# Designing a nanobody against Vulcanisaeta SRP19

The target is the signal recognition particle 19 kDa protein (SRP19) from Vulcanisaeta, possibly just one domain of it. The site is a helix, a neighboring strand and the loop between them.

Target sequence: MDRRDYWIIWTVYFDSSKSRGFGRKVPSNVAIKSPTIDELVKAISNLGLEFEVYGDKKHPGNWFEGPYGYVAVKKESAIRRFGSINKRRLLMLIARELVRIRQSTAQARSS

Starting nanobody: QVQLQESGGGLVQPGGSLRLSCAASGTGADLRYAGWYRQAPGKERELVASIFRDGSANYAESVEGRFTISRDNVKNTLYLQMNSLKPEDTAMYYCRDAYTHSWGQGTQVTVSS

A model of the two together, with the target as the first chain:
Amino acid sequence: MDRRDYWIIWTVYFDSSKSRGFGRKVPSNVAIKSPTIDELVKAISNLGLEFEVYGDKKHPGNWFEGPYGYVAVKKESAIRRFGSINKRRLLMLIARELVRIRQSTAQARSS
Amino acid sequence: QVQLQESGGGLVQPGGSLRLSCAASGTGADLRYAGWYRQAPGKERELVASIFRDGSANYAESVEGRFTISRDNVKNTLYLQMNSLKPEDTAMYYCRDAYTHSWGQGTQVTVSS
Repeated sequence: MDRRDYWIIWTVYFDSSKSRGFGRKVPSNVAIKSPTIDELVKAISNLGLEFEVYGDKKHPGNWFEGPYGYVAVKKESAIRRFGSINKRRLLMLIARELVRIRQSTAQARSS
Repeated sequence: QVQLQESGGGLVQPGGSLRLSCAASGTGADLRYAGWYRQAPGKERELVASIFRDGSANYAESVEGRFTISRDNVKNTLYLQMNSLKPEDTAMYYCRDAYTHSWGQGTQVTVSS
């Protein structure tokens, strides 16, 4: 895969329990506590994007707190879906979707 | 390493039906998020349908209402039921497991009079 074709989206980007210095990239009021890779995957899939999942990877800025994982989103699929979009706008769309999924997931049991 | 084996493709008349299967085997072969993609000659590969282990599914607009994705978690097998087939559905169909980054070898579906 050519990495220039992808945006790398880490779970910690959306973690309300982390400061921006420890990896959060969205405002805390649209973040959720300790998002999982499965929740991130579901959010990105609901947006209709193409992606690959890297579930057992450590984020460089916070590697010591266990695996966070990331999803590699194909930029072209995001641009085709949403038109003029950048990574920051995509992160906000994902964050809103994660909030909705967390509410739905609260009724489901852990696997 | 995960192995994905597609089957069920073939030649069918417009309006016909086919059922594709994708058997997963090997270490980590649990199909947590998996789907079907297709690629017609000269076109980019496109997502057709995807399904989570819990059974929730998504479909491309071009196939919604005609195709049904399903899974058998005991057999680790993914299915695609294709009804009301059209010539534009002609493509090589691939199974994919997004967590293991695995692709199958493909199975050809040809819809022709």

Numbering is sequential along each chain, with no antibody scheme. All structures and effects on binding are a prediction model's estimates, not measurements. Each candidate makes one change to the parent sequence, meaning the best design so far.

## R32F

The R32F variant is predicted to bind worse. In CDR1, R32 forms a salt bridge with target D38 on the helix. Phenylalanine cannot pair with that charge, and the candidate has no reliable pose.

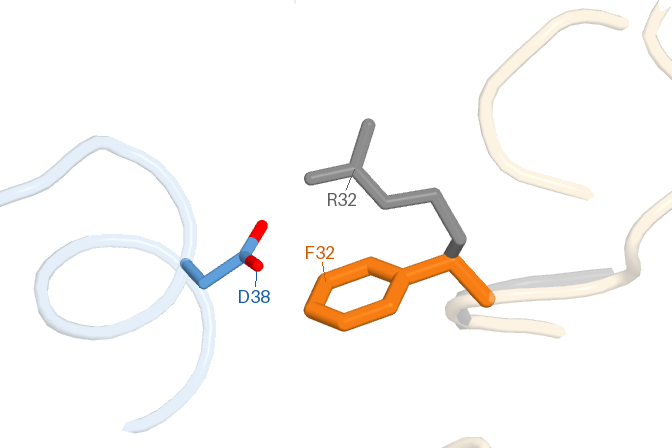
R32F laid onto the earlier pose near target D38, with the old side chain gray, the new one orange and target residues blue. Throughout, dashed lines are the polar contacts of just the one model drawn; the discussion ignores those that don't recur across predictions.

## Y33R

After Y33R, the predicted affinity is lower. Y33, also in CDR1, lies against target V41, S45 and F51. No convincing complex emerges with arginine, plausibly because a flexible cation suits this largely nonpolar patch poorly.

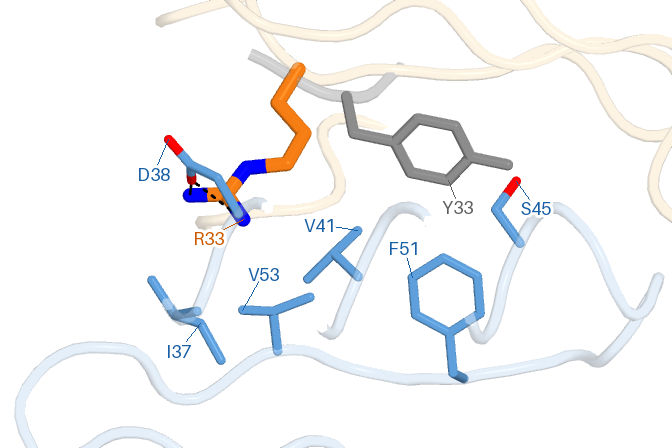
Y33R with target V41, S45 and F51.

## F52W

Modelled binding worsens with F52W. The binder's F52, in CDR2, rests on the target helix at V41, K42 and S45. Tryptophan may be too bulky here, though the pose is too uncertain to tell.

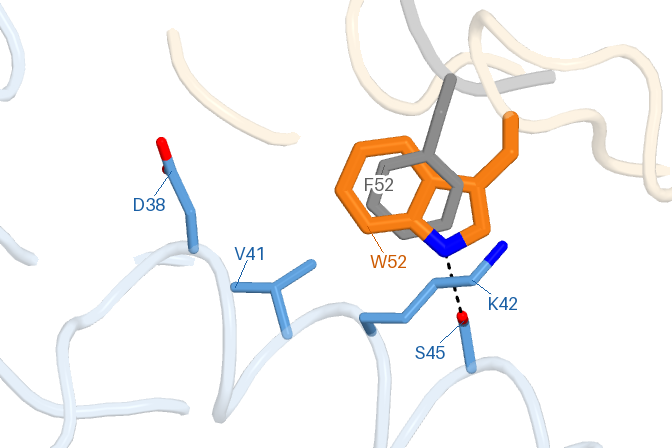
F52W with target V41, K42 and S45.

## R96K

The R96K variant is expected to bind about equally well. Lysine preserves this CDR3 position's salt bridge with target E52, although binder A98 loses its backbone hydrogen bond with target V53. Either cation seems to serve, and the parent sequence keeps arginine.

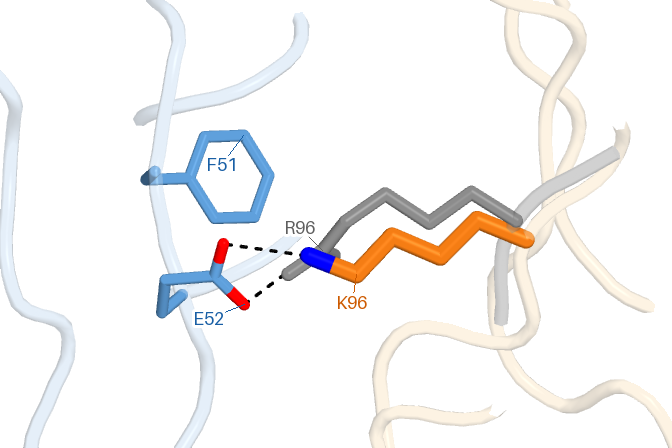
R96K with target F51 and E52.

## H101V

After H101V, the computed affinity drops. H101 in CDR3 hydrogen-bonds to the backbone of target V53 and contacts V53 and Y54. Valine has neither a polar group nor a ring to do this with, and the model cannot place the candidate with confidence.

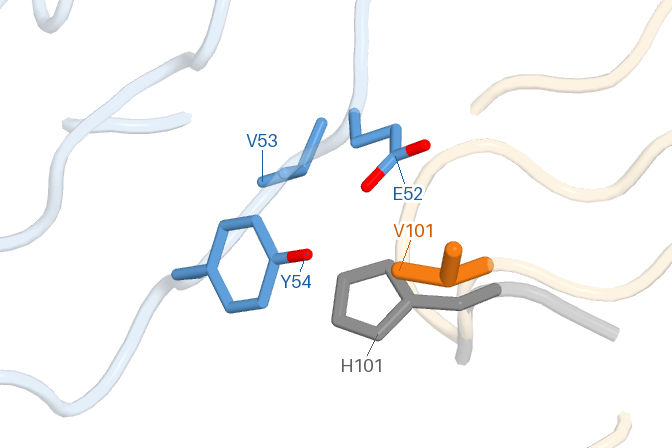
H101V with target V53 and Y54.

## Y99W

Predicted binding improves greatly with Y99W. In CDR3, Y99 hydrogen-bonds to target D38 and leans on V41 and V53. Tryptophan gives up that bond and sits against target V53 and G55.

Meanwhile, binder Y33 leaves target S45 and F51, packs against D38 and V53, and takes over the hydrogen bond to D38. The broader ring and this rearrangement may both contribute. Y99W joins the parent sequence.

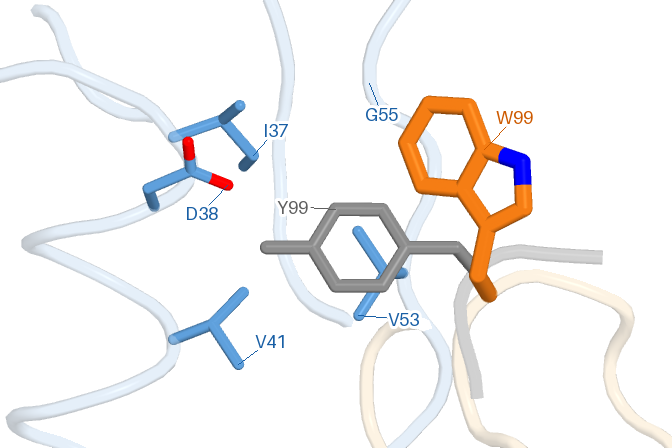
Y99W with target D38, V41, V53 and G55.

## R32S

The R32S variant is predicted to bind less well. Serine loses the salt bridge with target D38 and only grazes target K57, while binder Y33 stops packing against D38. Binder D30 gains a salt bridge with K57 and W99 also reaches that lysine, but these apparently do not compensate.

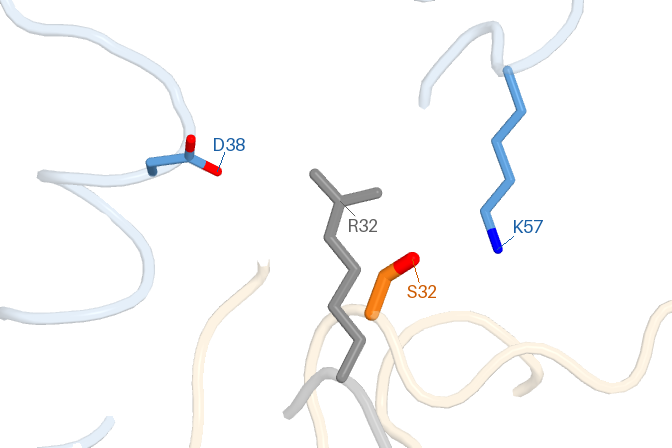
R32S with target D38 and K57.

## H101N

After H101N, the expected affinity is lower. Asparagine keeps histidine's contact with target E52 but loses both Y54 and the hydrogen bond to the V53 backbone. The binder's framework residues R45 and L47 also lose contacts. Taken with valine, this suggests that histidine's ring and hydrogen-bonding geometry matter.

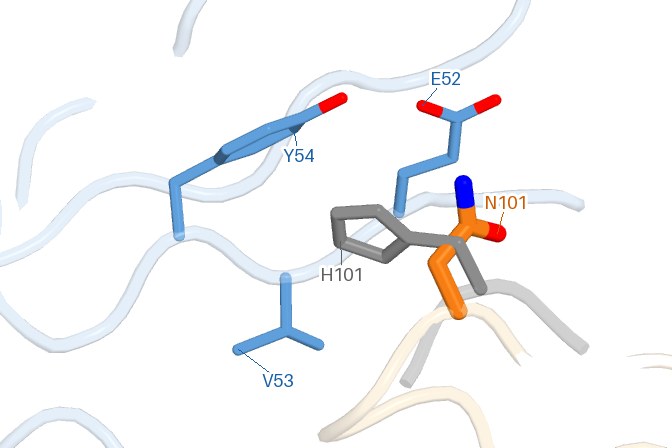
H101N with target E52, V53 and Y54.

## F52H

Computed binding holds with F52H. Histidine keeps target K42, gives up V41 and S45, and moves against D38, hydrogen-bonding to its backbone. Binder R53 gains a salt bridge with D38 as Y33 stops packing there. The trade looks even, and the parent sequence stays as it is.

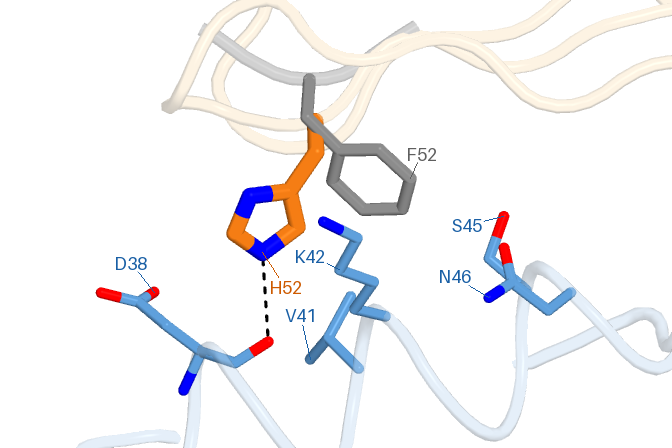
F52H with target D38, V41, K42 and S45.

## S50K

The S50K variant binds worse in the model. The binder's S50, in CDR2, hydrogen-bonds to target S45, whereas lysine lies against target F51. Framework residues E44 and R45 lose contacts with target R80, and L47 leaves target G48. A long, charged side chain may be awkward to accommodate here.

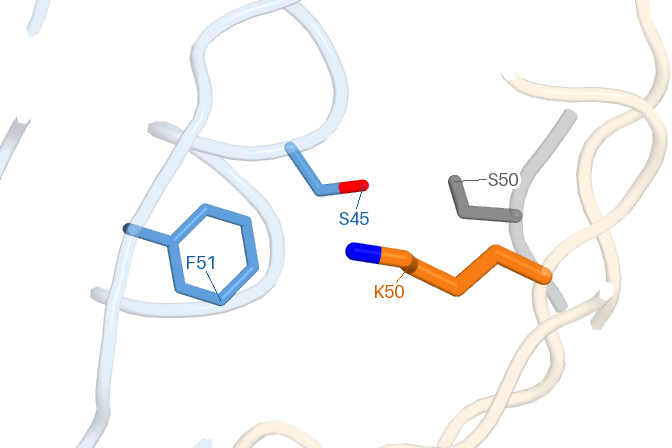
S50K with target S45 and F51.

## Y33K

After Y33K, the predicted affinity is much lower. In this parent sequence, Y33 hydrogen-bonds to target D38 and packs against D38, V41 and V53. Lysine could in principle pair with the aspartate, yet it yields no dependable pose. As with arginine, charge seems a poor substitute for the ring.

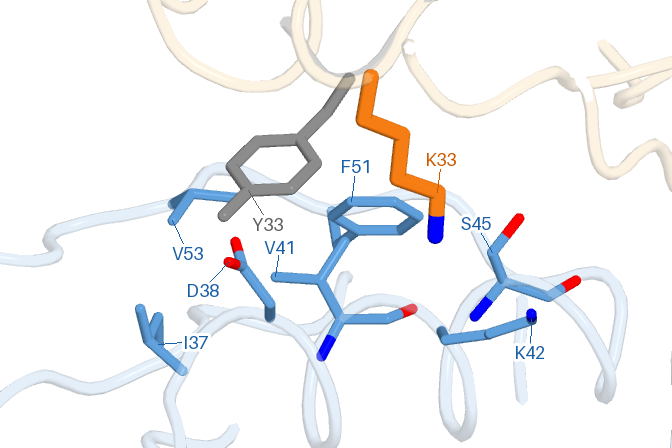
Y33K laid onto the earlier pose, with target D38, V41 and V53.

## S50Q

Modelled binding is about the same with S50Q. Glutamine loses the hydrogen bond to target S45 and only brushes S45 and F51. Binder R53 gains a salt bridge with target D38, perhaps offsetting contacts lost by binder L47 and W103. The serine's bond appears dispensable, but the change is not carried forward.

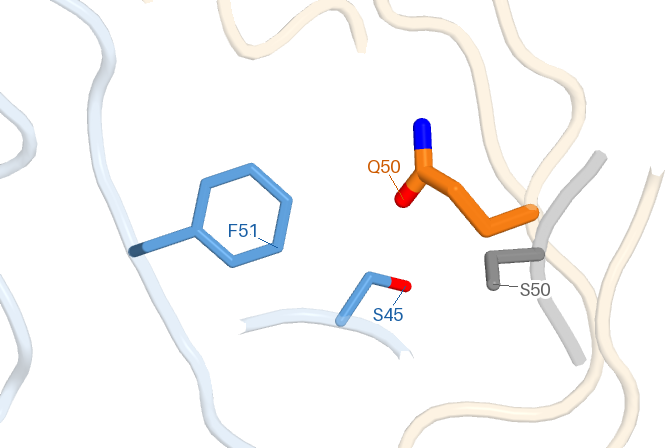
S50Q with target S45 and F51.

## A98E

The A98E variant is expected to bind more weakly. A98 in CDR3 touches target F51 and makes a backbone-to-backbone hydrogen bond with V53. Glutamate loses that bond and hardly reaches either residue, while binder Y33 moves from target D38 and V53 toward S45 and F51. A carboxylate is probably unwelcome beside these nonpolar residues.

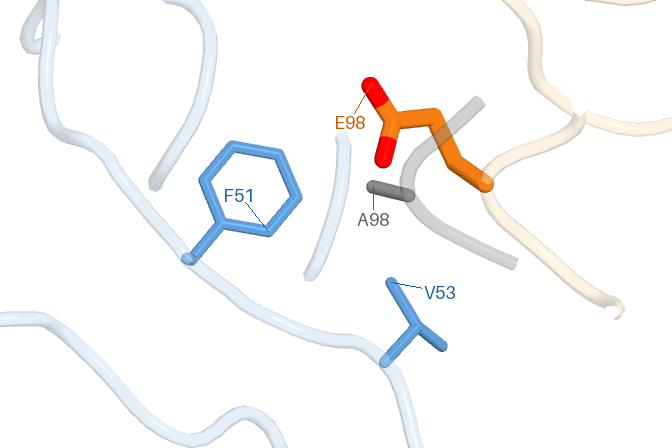
A98E with target F51 and V53.

## A98M

After A98M, the computed affinity is higher. Methionine also loses the backbone bond and the F51 contact, making only light contact with target V53, so its own interactions do not explain the gain.

The pose shifts. Binder Y33 trades target D38 for F51, binder N58 hydrogen-bonds to target S45 and N46, and binder E44 no longer sits near the like charge of target E76. Glutamate produces some of the same moves, so methionine's neutrality may be the difference. A98M enters the parent sequence.

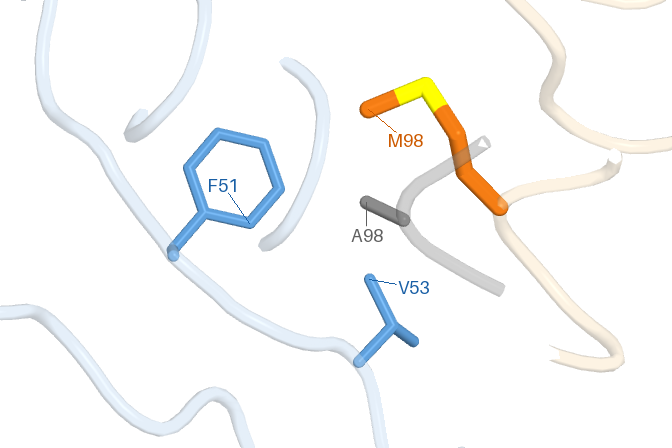
A98M with target F51 and V53.

## F52Y

Predicted binding worsens with F52Y. Tyrosine keeps phenylalanine's contacts with target V41 and K42 and adds a hydrogen bond to D38. Other binder contacts are reshuffled, with Y33 losing target V41 and W99 losing G55. The contacts offer no clear explanation, but the extra hydrogen bond is evidently not enough.

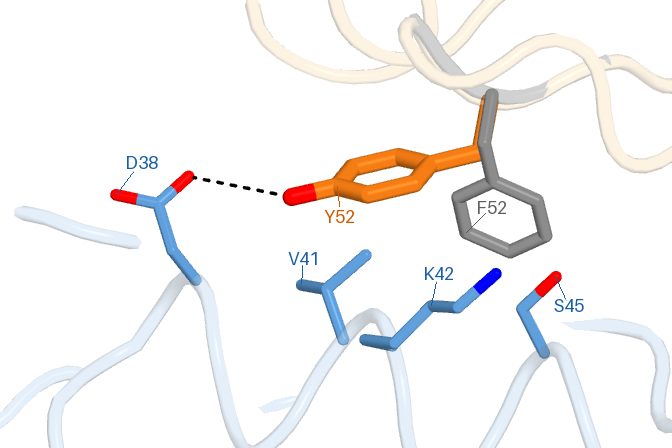
F52Y with the old binder laid onto the new pose, showing target D38, V41 and K42.

## F52L

The F52L variant is predicted to bind far better. Where phenylalanine contacts target V41 and K42, leucine contacts K42 and S45. Binder Y33 leaves target V41 and V53 and gains a hydrogen bond to the F51 backbone. Binder L47 reaches target E50, and N58 swaps its bond to target N46 for one to the S45 backbone.

Those L47 and N58 changes also occur with tyrosine, so the more distinctive gain is Y33's bond. A smaller nonpolar side chain may let the binder settle more snugly against the helix. F52L is carried forward.

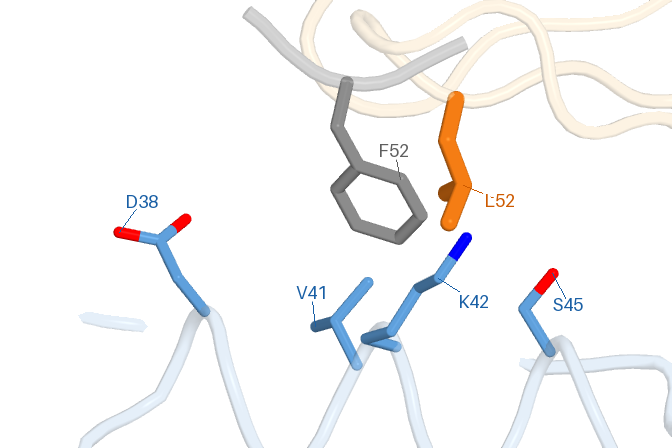
F52L with target V41, K42 and S45.

## Y33L

After Y33L, the modelled affinity falls sharply. Leucine still touches target F51 but lacks tyrosine's hydrogen bond to its backbone. Binder L52 loses target S45, R96 stops packing against target E52, and M98 loses the backbone bond with target V53 that it has by now regained. Tyrosine appears to support several contacts beyond its own, and it stays.

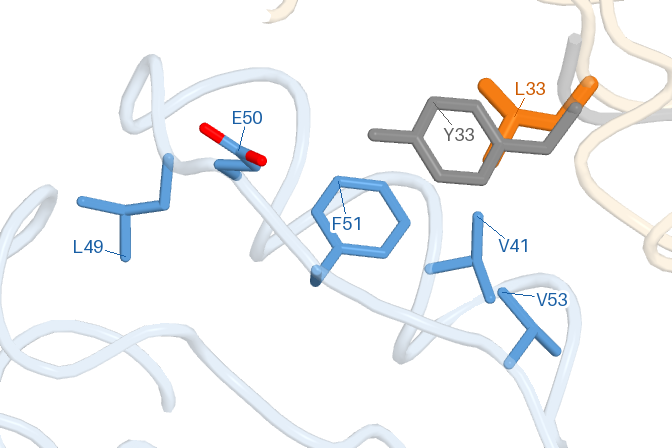
Y33L with target V41, F51 and V53.

## What this target wants from a binder

The best design combines Y99W, A98M and F52L. It has a confidently modelled interface and is predicted to bind far better than the starting nanobody.

Final sequence: QVQLQESGGGLVQPGGSLRLSCAASGTGADLRYAGWYRQAPGKERELVASILRDGSANYAESVEGRFTISRDNVKNTLYLQMNSLKPEDTAMYYCRDMWTHSWGQGTQVTVSS

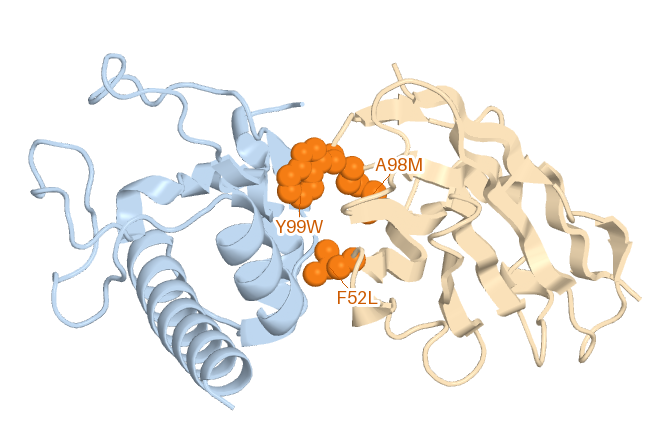
The whole final complex, with the target pale blue, the binder pale orange and side chains that differ from the start as orange spheres.

Along the target's strand, the predictions favor a mix of packing and backbone hydrogen bonds. Binder Y33 supplies both at target F51, and H101 bonds to the V53 backbone while resting on Y54. Binder position 98 does best with uncharged methionine, whose backbone also pairs with V53. Target E52 calls for a cation at binder position 96, where arginine and lysine fare alike.

Toward the helix, they favor a broad aromatic at binder position 99, with tryptophan covering target I37, V41 and V53, and a compact nonpolar residue at position 52, with leucine against K42 and S45. Binder D54 and S56 engage target K42, N58 bonds to S45, and framework L47 touches E50 in the target's loop, though none of these positions is varied here.

The predictions argue against replacing binder Y33 or H101, and against rings larger than phenylalanine's at position 52, lysine at 50 and glutamate at 98. They also favor keeping R32, since both replacements fare worse, although its salt bridge with target D38 is not among the final contacts.